# Reshaping a nanobody against p53 and DNA damage-regulated protein 1

The target is p53 and DNA damage-regulated protein 1: MLSPEAERVLRYLVEVEELAEEVLADKRQIVDLDTKRNRNREGLRALQKDLSLTEDVMVCFGNMFIRMPHPETKEMIEKDQEHLDKEIERLRKQLKVKVNRLFEAQGKPELKGFNLTPLNQDELKALKVILKG

The starting binder is a 120-residue nanobody: DVQLVESGGGLVQAGGSLRLSCAASGFTISKSLMYWGRQAPGKGREWVSGISGLLGLRAYASSVKGRFTISRDNAKNTLYLQMNNLKPEDTALYYCARSLISRGESFSYWGQGTQVTVSS

The target site centers on a helix bearing hydrophobic L10, L13 and V14, followed by acidic E17 and E21. Nearby lie the target's N-terminus and a stretch containing F114, P118 and E123. Numbering is sequential along each chain and follows no antibody scheme.

All structures and outcomes here come from computation, not experiment. Each variant is compared with the parent sequence, meaning the best design so far.

## 1. S52T, I101L and S108E

These changes affect the binder's CDR2 loop (52) and CDR3 loop (101 and 108). The starting design has no reliable placement, so its contacts are unknown. Once they are introduced, the nanobody becomes a far tighter predicted binder and the new parent sequence.

T52 rests against target L13 and hydrogen-bonds to E17, L101 meets target E7, L10 and R11, and E108 grazes target M1 and L2. Threonine's mix of methyl and hydroxyl plausibly suits this boundary between greasy and acidic surfaces, though no single change can be credited.

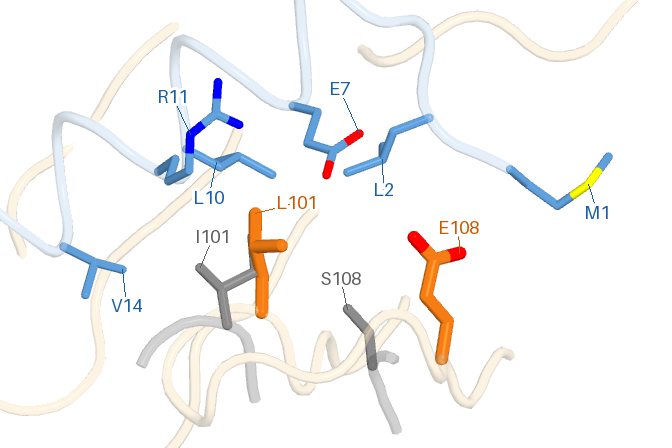
I101L and S108E near target M1, L2, E7, L10 and R11, with old side chains gray, new ones orange and target residues blue. Dashes in these pictures mark polar contacts in a single prediction; only those that persist from model to model count as bonds in the text.

## 2. G53N, L54K and L55Y

In CDR2, G53 skims target E17, while L54 and L55 hydrogen-bond to it through their backbones and touch target E21 and P118, respectively. With these changes, the complex is expected to be far less stable. No dependable binding mode emerges, leaving the cause unclear.

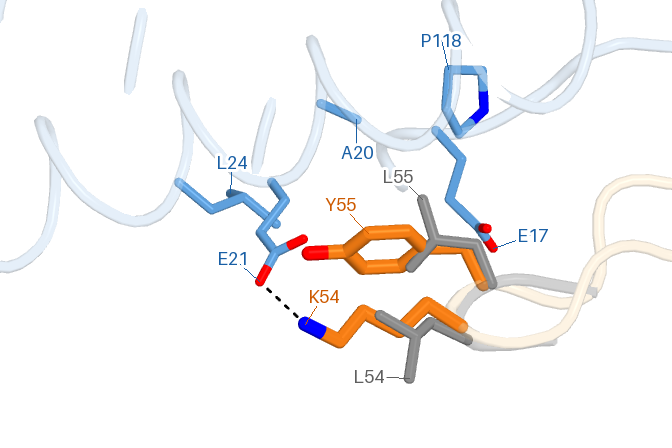
L55Y and L54K near target E17, E21 and P118.

## 3. G53Y, L55H and L101W

Rings replace binder G53 and L55, both beside target E17, and binder L101, beside target E7, L10 and R11. When they enter the parent sequence, predicted binding declines sharply. The nanobody cannot be placed with confidence, perhaps because the rings crowd the helix.

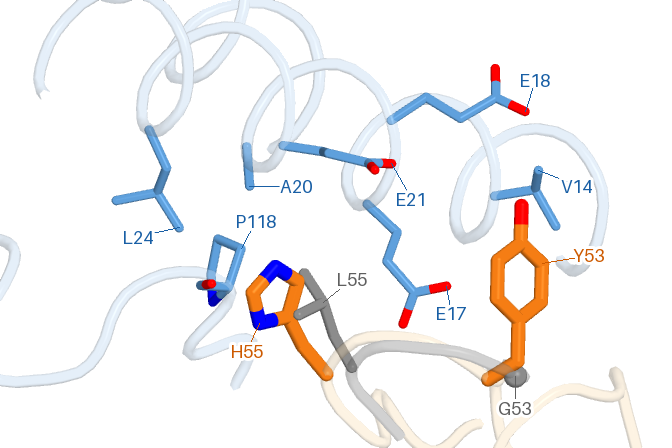
L55H and G53Y near target V14, E17, E21 and P118.

## 4. L54K, R58T and S102T

Binder L54 lies against target E17 and E21, R58 brushes target L13, F114 and L116, and S102 touches target V14. For this variant, binding probably deteriorates.

K54 forms a salt bridge with target E21, T58 stays peripheral, and T102 trades target V14 for a backbone hydrogen bond to R11. Binder L55 also shifts from target P118 toward E21. The lost packing may outweigh the new bonds.

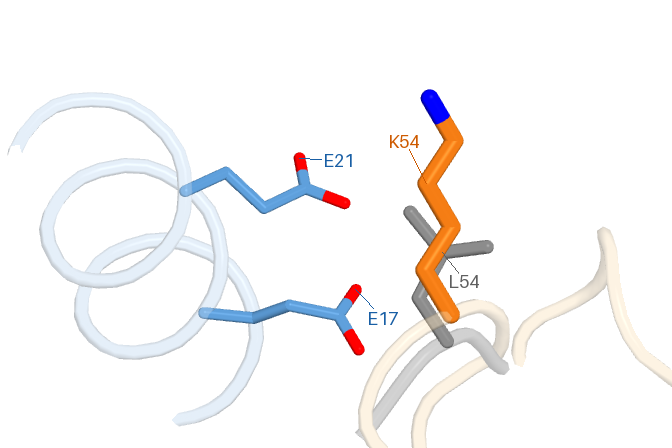
L54K beside target E17 and E21.

## 5. L54K and E108A

Lysine again replaces L54 beside target E17 and E21, while alanine replaces E108, which grazes the target's N-terminus. Once both are introduced, the nanobody is predicted to bind more tightly, and both carry forward.

K54 keeps the backbone bond to target E17 and bridges to E21, while A108 makes no lasting contact. Binder T52 and L57 gain packing against target E17 and L13, respectively. Charge pairing is a plausible reason, although E108A may contribute.

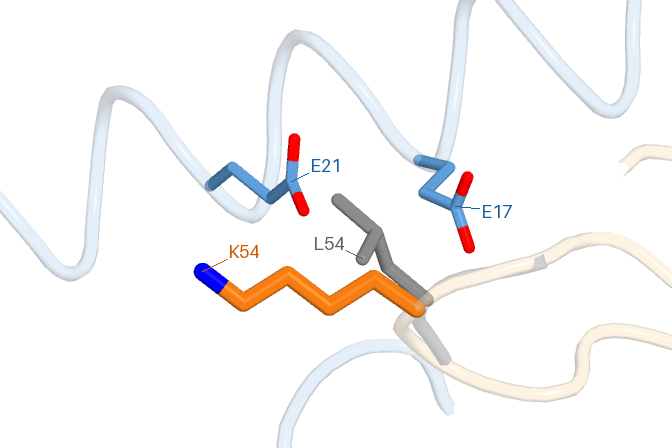
L54K with target E17 and E21.

## 6. L33V and K54R

L33, in CDR1, covers target L10 and V14, and K54 pairs with target E21. Assuming the binder acquires both changes, the modelled complex will be much less stable.

R54 retains the salt bridge, but V33 hardly reaches its partners, and binder T52 and L57 lose some packing. Valine may be too short to seal the hydrophobic patch, though arginine could share the blame.

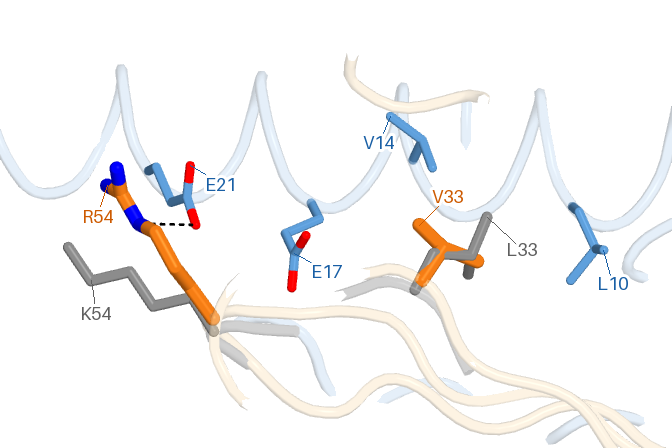
K54R and L33V near target L10, V14, E17 and E21.

## 7. G53P and R103D

Binder G53 only skims target E17, and R103 in CDR3 has no persistent partner. When these changes are introduced, predicted binding holds about steady, and the parent sequence stays.

The new residues remain just as marginal, which may explain why a rigid ring and a charge reversal are tolerated. Binder L101 loses its contact with target E7 at little apparent cost.

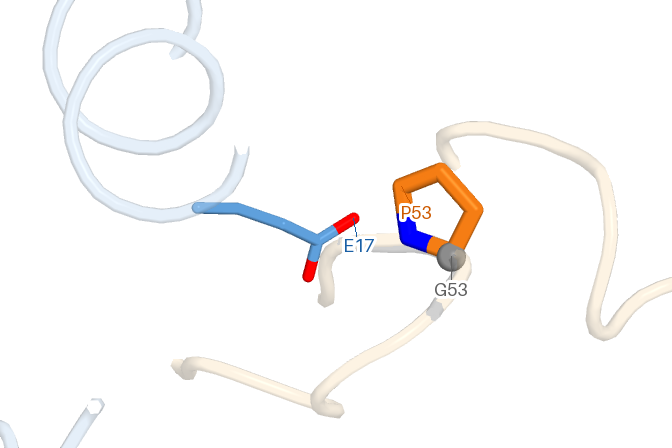
G53P beside target E17.

## 8. L33F, T52Y and L57F

Binder L33, T52 and L57 together cover the target helix from L10 to E17, with L57 also reaching target P118. For this variant, binding probably deteriorates severely. No convincing arrangement is found, suggesting that this snug surface cannot hold all three aromatic rings.

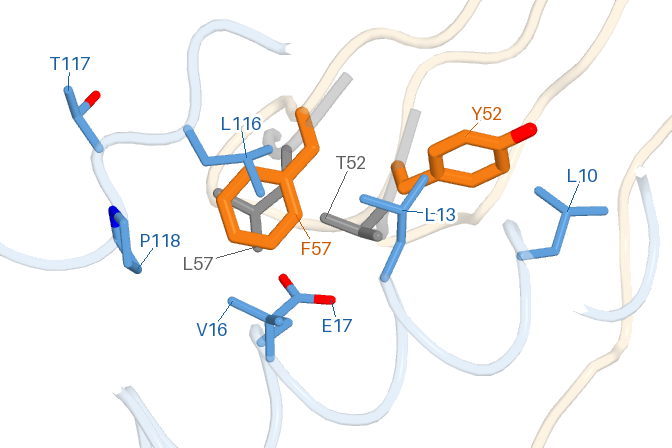
L57F and T52Y near target L13, V16, E17 and P118.

## 9. L55R, R58A and A108E

Binder L55 leans on target E17, E21 and P118, R58 brushes target L13, F114 and L116, and A108 has no regular partner. Once these changes are made, the nanobody becomes a tighter predicted binder and takes over as the parent sequence.

R55 keeps the backbone bond to target E17, forms salt bridges with E21 and E123, and hydrogen-bonds to the backbone of P118. Binder A58 and the restored E108 make only glancing contacts, and K54 no longer bridges to target E21. Arginine's reach across the acidic patch likely helps, though its effect is not isolated.

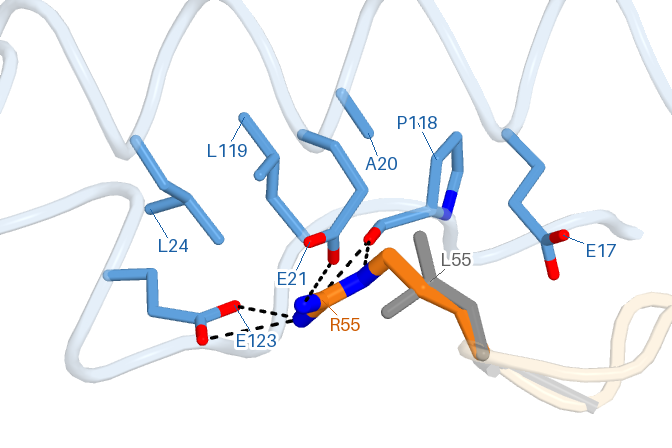
L55R among target E17, E21, P118 and E123.

## 10. G50Y, K54R and A59V

In CDR2, G50 skims target L10 and L13, K54 lies along target E17 and E21, and A59 nestles against target L13 and F114. With these changes, the complex is expected to be far less stable.

Y50 reaches target V9 and L10, V59 keeps alanine's partners, and R54 retains only its backbone bond. Binder K65 gains a hydrogen bond to target G113, but framework W47 loses target L2 and L10, and binder L33 loses target V14. The tyrosine may wedge the surfaces apart.

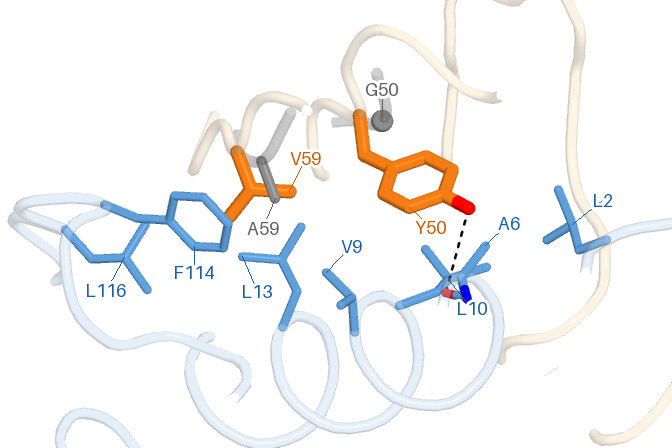
A59V and G50Y near target V9, L10, L13 and F114.

## 11. G53Y and R55L

Binder G53 sits lightly by target E17, while R55 links target E21, E123 and P118. When these changes enter the parent sequence, predicted binding declines.

Y53 adds no real contact. L55 still touches target E17 and P118, but leucine cannot form arginine's salt bridges, a likely source of the loss.

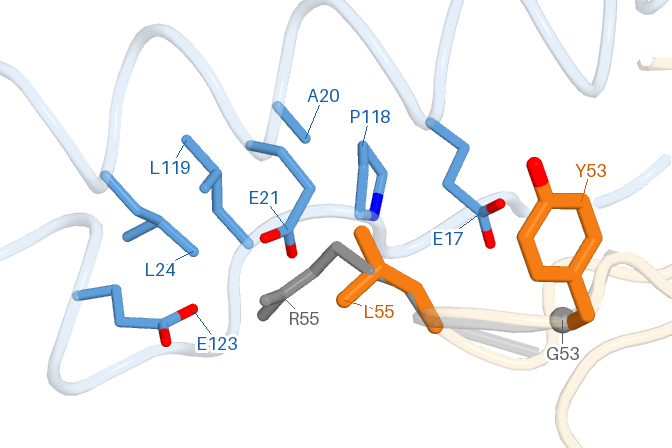
R55L and G53Y near target E17, E21, P118 and E123.

## 12. G53P, R55F and A58S

Binder G53 grazes target E17, R55 pairs with target E21 and E123, and A58 brushes target L13, F114 and L116. For this variant, binding probably deteriorates greatly.

P53 presses on target E17, F55 spreads along the helix from E17 to L24, S58 hydrogen-bonds to target T117, and K54 regains its bridge to target E21. These gains apparently cannot replace arginine's links to target P118 and E123.

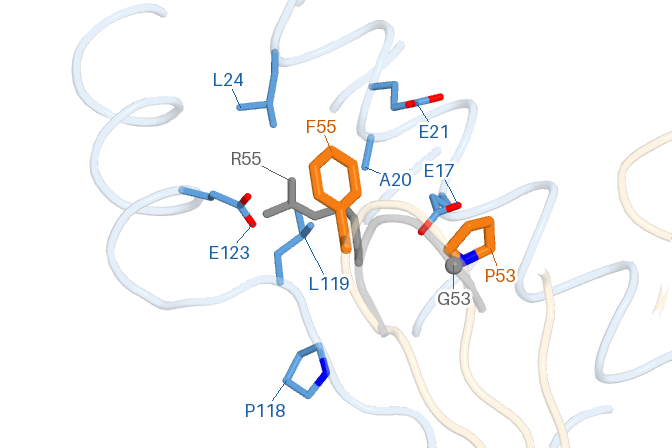
R55F and G53P near target E17, A20, E21, L24 and E123.

## 13. L33F, T52R and L101E

Binder L33 and L101 both touch target L10, and T52 fits against target L13, V14 and E17. Once all three are replaced, the nanobody becomes a far weaker predicted binder. It has no trustworthy placement, possibly because bulk and charge are forced onto a hydrophobic surface.

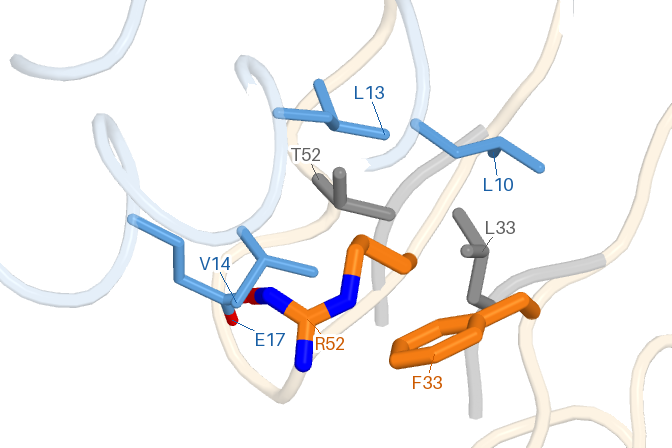
T52R and L33F near target L10, L13, V14 and E17.

## 14. T52H, L57V and L101N

Binder T52 hydrogen-bonds to target E17, L57 contacts target L13, V16, E17 and P118, and L101 meets target E7, L10 and R11. Assuming the binder acquires these changes, the modelled complex will be much less stable. No clear binding mode remains. Losing both leucines may strip away hydrophobic packing, and histidine may fit poorly in threonine's place.

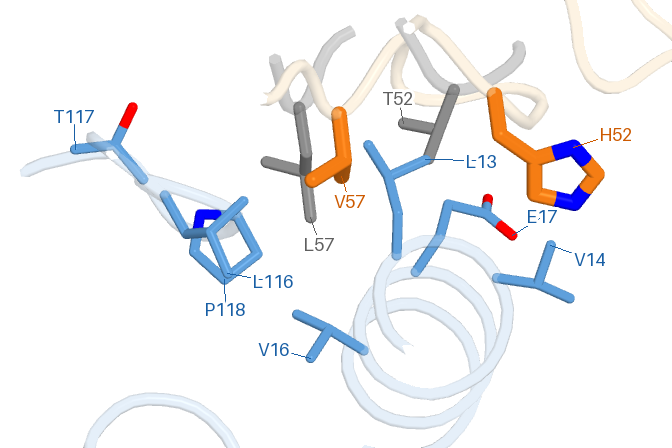
L57V and T52H near target L13, V16, E17 and P118.

## 15. G53Y and R55Y

Tyrosines replace binder G53, next to target E17, and binder R55, the partner of target E21 and E123. When they enter the parent sequence, predicted binding declines steeply.

Y53 stays marginal, and Y55 lies along target E17, A20, E21 and L24 without salt bridges. This design differs from variant 11 only at position 55, so tyrosine appears to suit that spot even less than leucine.

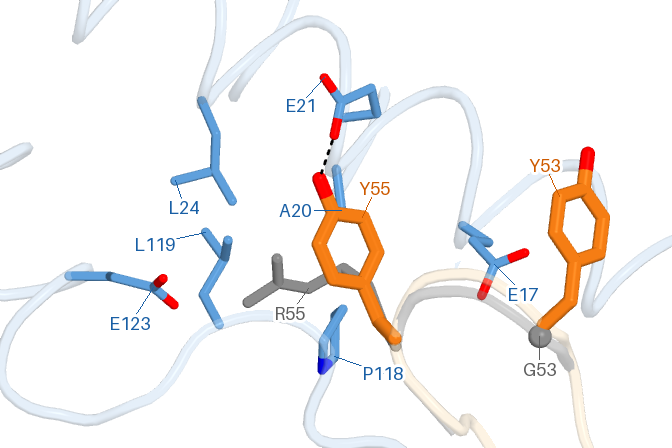
R55Y and G53Y near target E17, A20, E21, L24 and E123.

## 16. R55H, A59I and E108Y

Binder R55 bridges target E21 and E123, A59 abuts target L13 and F114, and E108 skims target M1 and L2. For this variant, binding probably deteriorates drastically. Without a reliable structure the cause is uncertain, but histidine is shorter than arginine and mostly neutral, and isoleucine may overfill alanine's space.

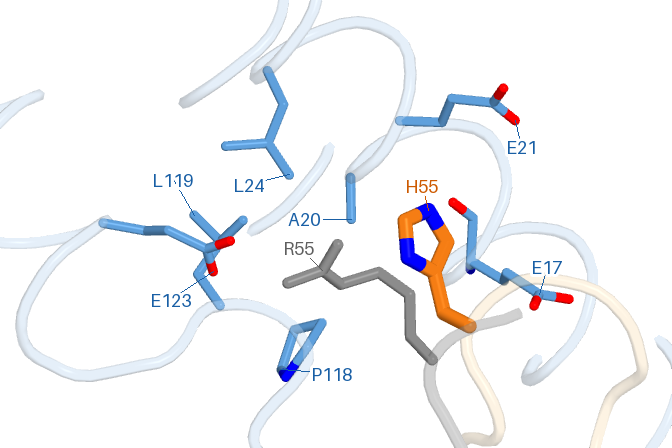
R55H near target E17, E21, P118 and E123.

## What this target wants

The best design is variant 9, which carries S52T, L54K, L55R, R58A and I101L and is predicted to bind far better than the start.

Its sequence is: DVQLVESGGGLVQAGGSLRLSCAASGFTISKSLMYWGRQAPGKGREWVSGITGKRGLAAYASSVKGRFTISRDNAKNTLYLQMNNLKPEDTALYYCARSLLSRGESFEYWGQGTQVTVSS

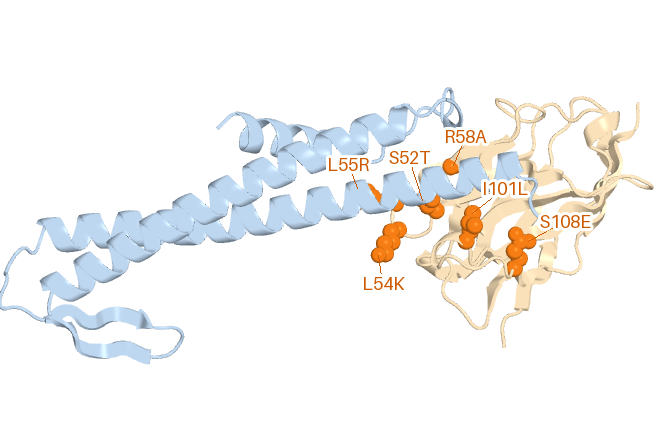
The whole final complex, with the target pale blue, the binder pale orange and side chains that differ from the start as orange spheres.

The predictions favor moderately sized hydrophobic side chains over target L10, L13 and V14: leucines at binder positions 33, 57 and 101, with a compact T52 that also hydrogen-bonds to target E17. Around them, binder Y35 and W47 cover target L2, and binder A59, Y60 and K65 meet target F114.

At the acidic end, they favor positive charge. Binder K54 and R55 hold target E17 through their backbones, and the long arginine reaches target E21 and E123. Binder positions 53 and 103 seem to allow some variation.

Because the changes come in groups, warnings about single positions are inferences. The predictions disfavor extra bulk at binder positions 50, 52 and 59, shorter, aromatic or polar replacements for the three leucines, and leucine or aromatic rings in place of R55, even when a ring adds packing.